# Substitutions in a minibinder against PulS

The target was the pullulanase secretion protein PulS from Gammaproteobacteria.

Target sequence: MRNFILFPMMAVVLLSGCQQNRPTTLSPAVSGQAQLEQLASVAAGARYLKNKCNRSDLPADEAINRAAINVGKKRGWANIDANLLSQRSAQLYQQLQQDSTPEATKCSQFNRQLAPFIDSLRDNK

Starting binder sequence: SPSRMYDIELDGYSFLILARVENGEVTIPFKLPGPDDPDADVSWDELDEAYEKNKDAIKAKILAAQ

Predicted structure:
């Protein structure tokens, strides 16, 4: 009975606790797949604006994809494969065309939501 | 069942979500997070983090709208 109280002193183990209290941490990065999906969504929405919303001021699809990759690089998303982005954005663009939401509604929503990307793409002067 | 667009405002952000709901499961192939205030200057990292933080709540709102 008396000696059992001393067992928790193995709590000394704590000792190892000191080093455990300061683990080497790396901030969790957004996953490469999540990065790809985000940039592909941006590119697909911009393509929708160009093709369906009379935004003929927006550049060719290839230039939109390059701009998305460049935005990713500036954010530390340096490993986005351009071919995967192009493929995924084309798939998403097809899905945006097939849903039942009225085109005018999508155009209004995308103009608002993509304004930061469009400004970045066009150097909004 | 076809996908639908949802415009969900949550946590000071706006989320444009293309989603399909089947058997109580929400699949989101397309998402565009943005600030609630269209004039706000918000980084892409902040927007992506806002989506990931709120993804479960977003799915719950989509399910509730069925």
């Amino acid at each position: 009975m008396r000696n059992f109280i001393l067992f928790p002193m193995m709590a000394v183990v704590l000792l190892s606790g000191c080093q455990q209290n300061r683990p080497t941490t790396l901030s969790p990065a957004v996953s490469g797949q999540a990065q790809l999906e985000q940039l592909a969504s941006v590119a697909a929405g911009a393509r929708y604006l160009k093709n369906k919303c009379n935004r003929s001021d927006l550049p060719a699809d290839e230039a939109i994809n390059r701009a998305a990759i460049n935005v990713g690089k500036k954010r530390g998303w340096a490993n986005i494969d351009a071919n995967l982005l192009s493929q995924r954005s084309a798939q998403l663009y097809q899905q945006l065309q097939q849903d039942s939401t009225p085109e005018a509604t999508k155009c209004s929503q995308f103009n608002r939501q993509l304004a930061p990307f469009i400004d970045s793409l066009r150097d909004n002067k | 069942s076809p996908s639908r667009m949802y415009d969900i405002e949550l946590d000071g952000y706006s989320f444009l979500i293309l989603a399909r709901v089947e058997n109580g499961e929400v699949t989101i192939p397309f998402k565009l997070p943005g600030p609630d205030d269209p004039d706000a200057d918000v980084s892409w990292d902040e927007l992506d983090e806002a989506y990931e933080k709120n993804k479960d709540a977003i799915k719950a709102k989509i399910l509730a709208a069925q």

All structures were predicted, and every outcome was computed from the modelled interface rather than measured.

1. Changing binder proline 33 to tyrosine left predicted binding essentially unchanged. Pro33 had only grazed target Gln38 and Gln113. The tyrosine rested against Gln38, but binder Leu32 lost its backbone hydrogen bond to target Gln113, so gains and losses may have cancelled. The starting design remained the running best.

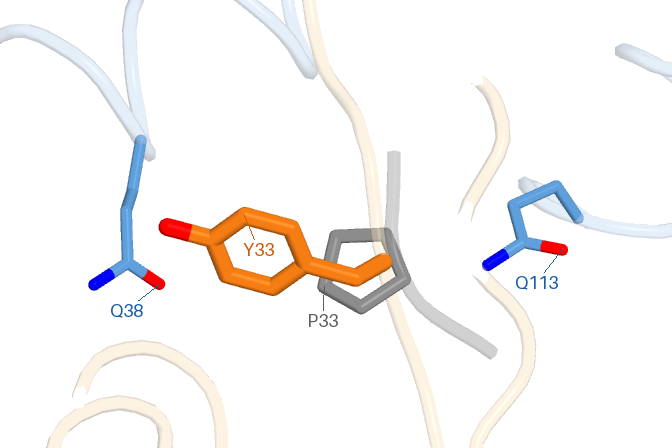
Proline 33 to tyrosine near target Gln38 and Gln113, with the old side chain gray, the new one orange and target residues blue. The close-ups each come from a single predicted structure, whose polar contacts are dashed; a bond that most other predictions lack is treated as absent in the text.

2. Leucine 18 to lysine, together with leucine 32 to alanine, ranked far worse. Binder Leu18 had lain against target Gln95 and Asp99, and binder Leu32 among target Ser41, Val42, Phe110, Gln113 and Leu114. The variant could not be placed reliably. Alanine probably left that largely nonpolar site underfilled, although the lysine may also have contributed.

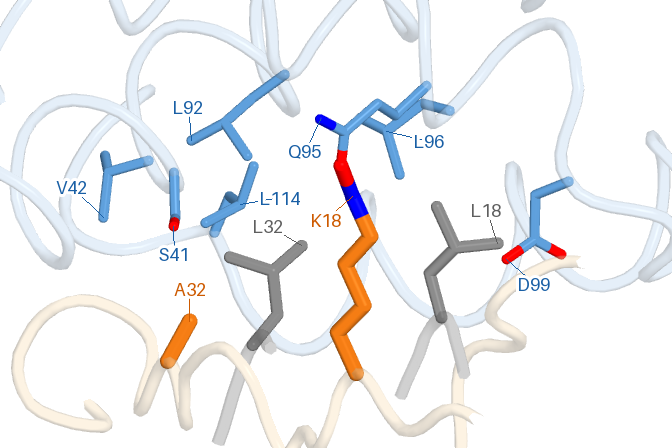
Leucine 32 to alanine and leucine 18 to lysine, with target Val42, Gln95, Asp99 and Leu114.

3. Phenylalanine 30 to tryptophan and glycine 34 to asparagine were predicted to weaken binding greatly. Binder Trp30 kept the contacts with target Ser41, Leu92, Leu96 and Phe110, and both new residues added hydrogen bonds. However, binder Leu32 came away from target Ser41, Val42 and Phe110, suggesting that the polar gains could not repay the disturbed packing.

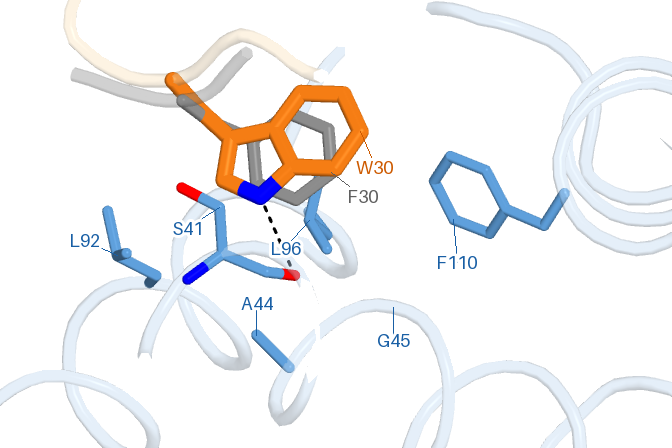
Phenylalanine 30 to tryptophan among target Ser41, Leu92, Leu96 and Phe110.

4. Methionine 5 to leucine, with proline 33 to tyrosine, was expected to reduce affinity sharply. In the binder's first strand, Leu5 still met target Thr101 and Phe110 but no longer reached Lys106. Binder Ser14 and Leu32 also lost their backbone hydrogen bonds to target Gln113. Since Tyr33 alone had been tolerated, the shorter, branched leucine or the combination was the likely cause.

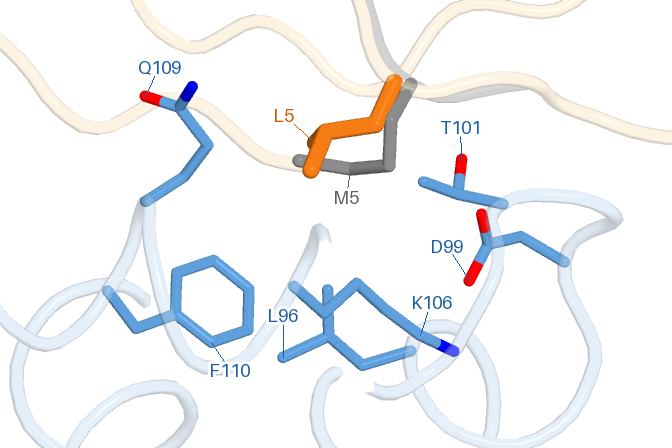
Methionine 5 to leucine beside target Thr101, Lys106 and Phe110.

5. With leucine 18 to valine and lysine 31 to leucine, predicted binding was much reduced. The binder shifted: its position 18 moved from target Gln95 and Asp99 to Thr105 and Gln109, and its position 31, formerly near target Glu37, Gln38 and Ser41, met target Arg2. Either substitution could have unsettled the original placement.

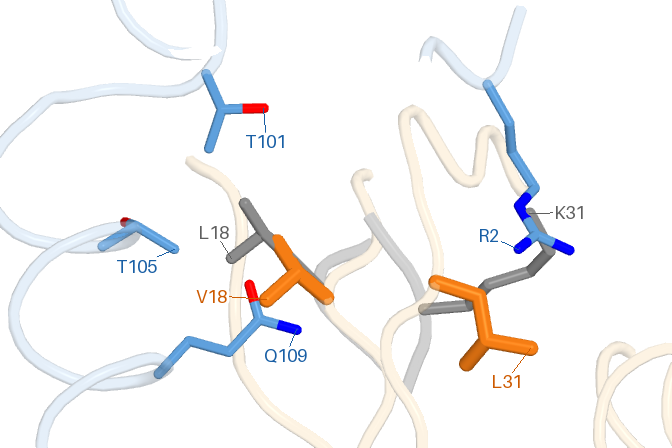
Leucine 18 to valine and lysine 31 to leucine, with the old binder laid onto the new pose near target Arg2, Thr105 and Gln109.

6. Aspartate 7 to glutamate was predicted to be tolerated, ranking about level with the running best, and was not kept. The longer side chain preserved the salt bridge to target Arg112 and added a hydrogen bond to target Gln109. Either acid apparently served this first-strand position.

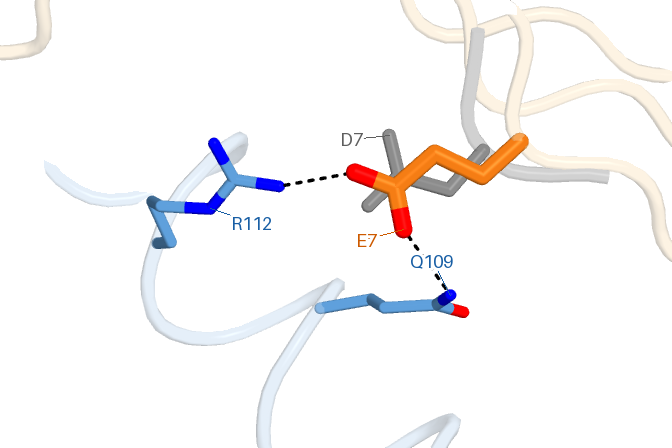
Aspartate 7 to glutamate beside target Gln109 and Arg112.

7. The variant combining proline 33 to isoleucine with aspartate 48 to lysine ranked far worse. Binder Ile33 hardly met the target. In the binder's helix, Lys48 gave up the aspartate's contact with target Trp77, while binder Trp44 parted from target Val42 and Val71. A long, positive side chain may have disturbed the helix's seating, but it was not tested alone.

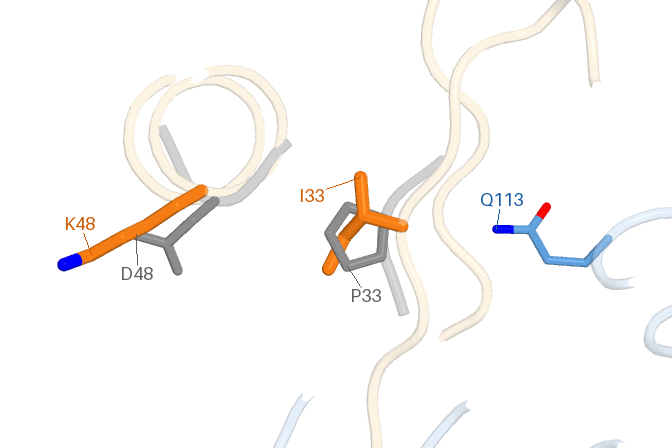
Aspartate 48 to lysine and proline 33 to isoleucine, with target Gln113 and the old binder laid onto the new pose.

8. Leucine 32 to serine was predicted to be severely damaging. No dependable bound arrangement emerged. A small, polar serine presumably could not replace leucine against target Val42, Phe110 and Leu114. Losing this one leucine was enough to produce the kind of decline seen in variant 2.

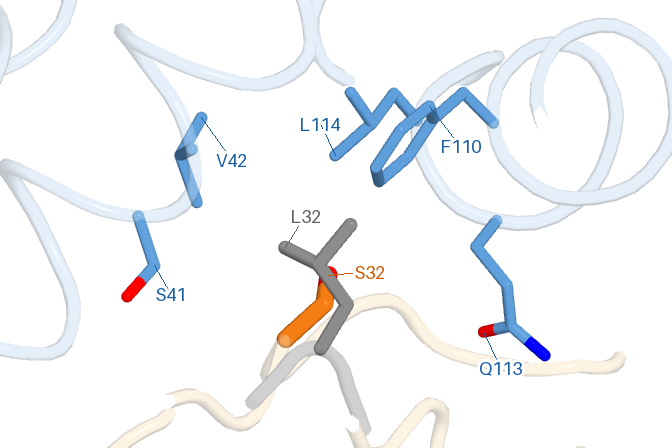
Leucine 32 to serine among target Ser41, Val42, Phe110, Gln113 and Leu114.

9. Proline 33 to valine and alanine 40 to glutamate improved predicted binding, and both entered the running best. Binder Val33 only brushed the target, and loop position 40 made no lasting contact before or after, so direct contacts did not explain the gain. Elsewhere, binder Ser3, Met5 and Pro35 gained contacts with target Ser100, Gln109 and Pro116, respectively, perhaps through a small backbone adjustment.

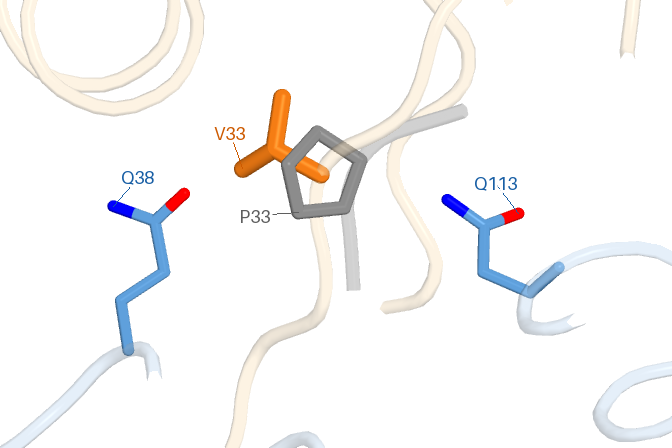
Proline 33 to valine near target Gln38 and Gln113.

10. Phenylalanine 30 to leucine, paired with leucine 47 to phenylalanine, ranked far worse than the new running best. Binder Leu30 retained target Ser41, Leu92 and Leu96 but lost Phe110. In the helix, binder Phe47 lacked the leucine's packing against target Phe117. Each substitution thus removed a contact with an aromatic ring, suggesting that shape mattered as well as hydrophobicity.

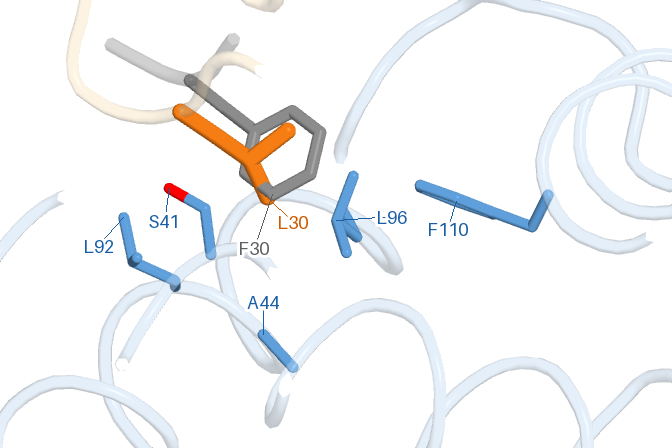
Phenylalanine 30 to leucine among target Ser41, Leu92, Leu96 and Phe110.

11. Leucine 18 to tyrosine and lysine 31 to tyrosine were expected to reduce affinity greatly. Binder Leu18 had rested on target Gln95 and Asp99, and binder Lys31 had made a backbone hydrogen bond to target Ser41. The rings may have been too bulky, but the modelled placement was too uncertain to tell.

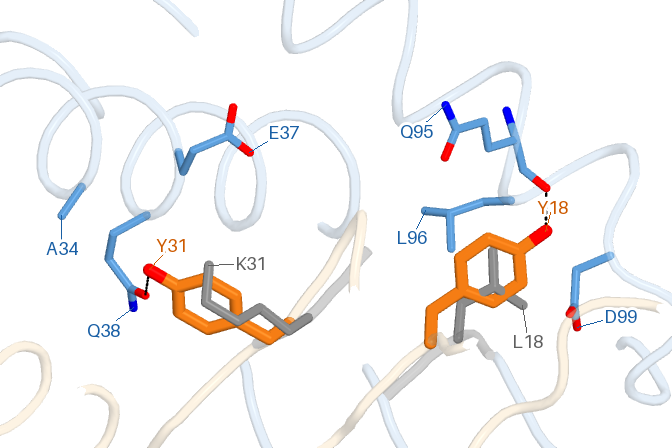
Leucine 18 to tyrosine and lysine 31 to tyrosine, with target Glu37, Gln38, Gln95 and Asp99.

12. After glycine 34 to tyrosine and aspartate 48 to leucine, predicted binding fell steeply. Both side chains gained packing, binder Tyr34 against target Gln113 and binder Leu48 against target Ala34, Gln35, Gln38 and Trp77. Yet binder Ser14 lost its backbone hydrogen bond to target Gln113, and binder Pro35 left target Pro116. Crowding at binder position 34 was one possible cause, as it was in variant 3.

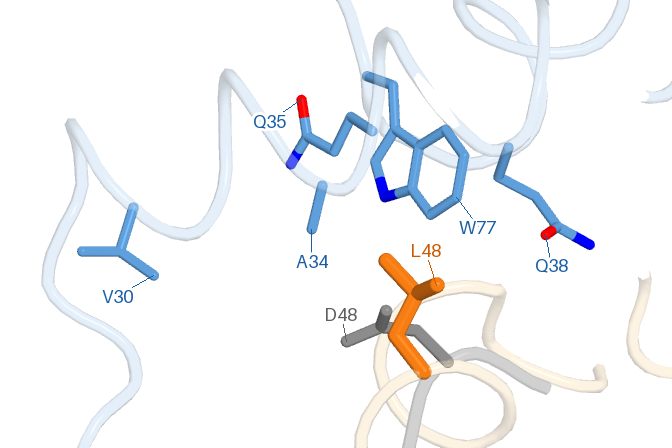
Aspartate 48 to leucine beside target Ala34, Gln35, Gln38 and Trp77.

13. Aspartate 41 to glutamine, with aspartate 48 to valine, was predicted to strengthen binding, and both were carried forward. Binder loop position 41 lost its salt bridge to target Arg75. Binder Val48 settled against target Val30, Ala34, Gln38 and Trp77, a patch the aspartate had only skimmed, and binder Val33 gained a backbone hydrogen bond to target Gln38. A compact nonpolar group probably suited this patch better than a charge, though neither substitution was isolated.

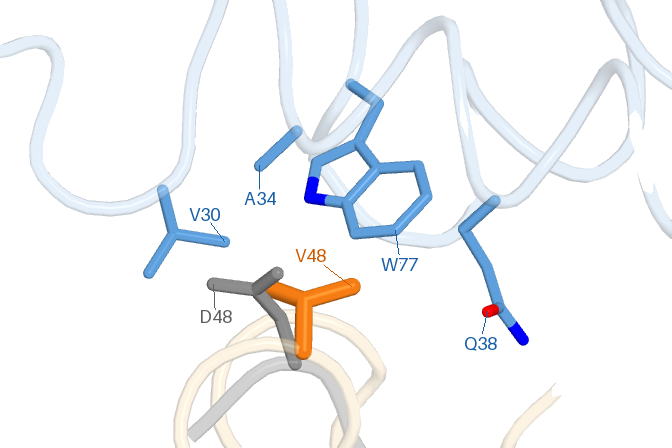
Aspartate 48 to valine beside target Val30, Ala34, Gln38 and Trp77.

14. Leucine 16 to arginine and leucine 32 to isoleucine were predicted to be highly damaging. In the second strand, binder Arg16 kept target Gln109 and Phe110 but lost Gln113. Binder Ile32 no longer reached target Ser41 or Val42, possibly because isoleucine branches closer to the backbone. Backbone hydrogen bonds from binder Ser3 and Met5 to target Ser100 and Thr101 also disappeared.

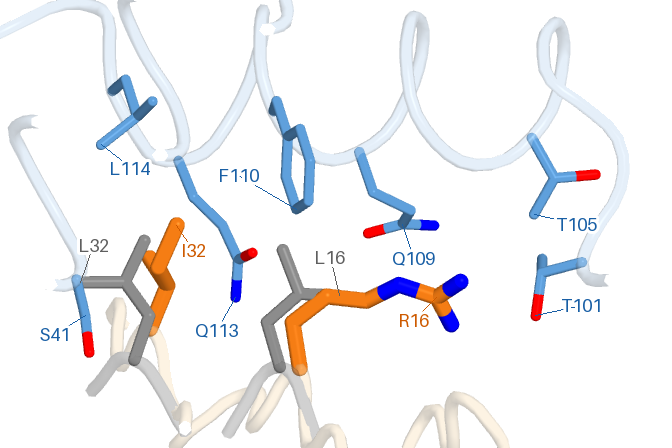
Leucine 32 to isoleucine and leucine 16 to arginine, with target Ser41, Gln109, Phe110 and Gln113.

15. Valine 48 to alanine was expected to enhance affinity and gave a new running best. The alanine kept target Ala34 and Trp77 while releasing Val30 and Gln38. Meanwhile, binder Lys31 formed a salt bridge with target Glu37, and binder Asp7 a hydrogen bond with target Gln109. The smaller side chain may have let the whole binder settle more favorably.

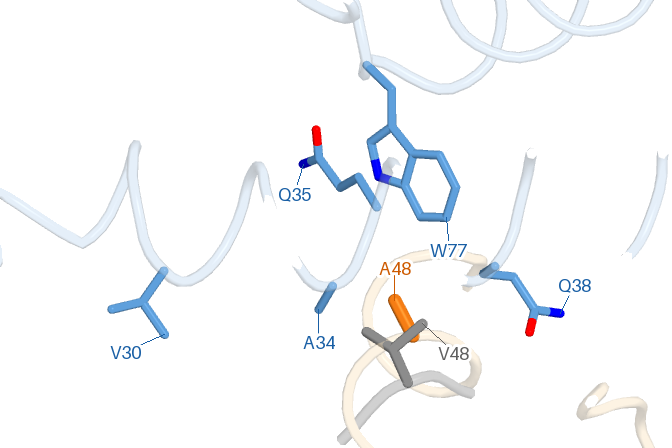
Valine 48 to alanine beside target Val30, Ala34, Gln38 and Trp77.

16. Arginine 4 to lysine left predicted binding about the same and was not adopted. Both side chains made only glancing contact with target Asp99, Ser100 and Thr101, so exchanging one positive residue for another apparently mattered little.

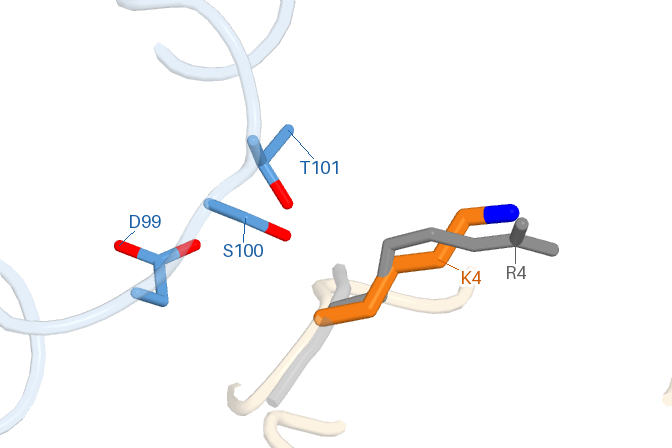
Arginine 4 to lysine near target Asp99, Ser100 and Thr101.

The best design overall was variant 15, which ranked far better than the start and had a confidently predicted interface. It carried Val33, Glu40, Gln41 and Ala48.

Final binder sequence: SPSRMYDIELDGYSFLILARVENGEVTIPFKLVGPDDPDEQVSWDELAEAYEKNKDAIKAKILAAQ

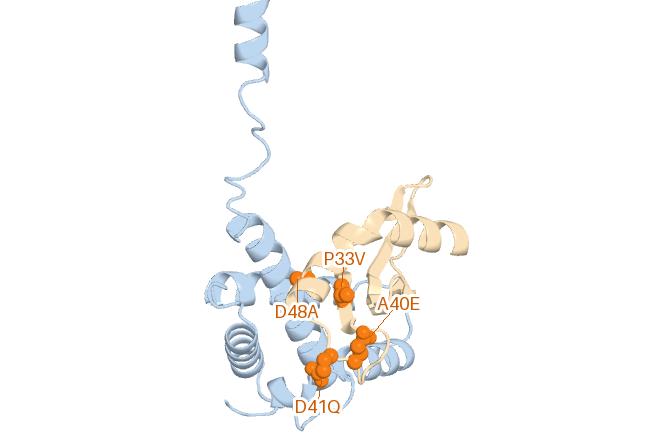
The final complex, with the target pale blue, the binder pale orange and side chains that differ from the start as orange spheres.

The predictions favored a hydrophobic center around target Phe110, made of binder Met5, Leu16, Phe30 and Leu32. The evidence was clearest for Leu32, since the others were changed only in pairs. Binder Leu18 extended this surface to target Gln95 and Leu96. In the binder's helix, Trp44 lay against target Val71, Arg75, Trp77 and Phe117, and binder Leu47 also met Phe117. Binder position 48 did best with a small nonpolar side chain facing target Ala34 and Trp77, with alanine ahead of valine.

Around that center, the favored binder had an acid at position 7 for target Arg112, lysine at 31 for target Glu37, and backbone hydrogen bonds to target Ser100, Thr101 and Gln113. The predictions argued against a small polar residue at binder position 32. Less directly, they also disfavored resizing Phe30, replacing Met5, Leu16 or Leu18, or adding a large side chain at Gly34. Extra contacts at one site did not reliably improve predicted binding when established packing or hydrogen bonds were lost elsewhere.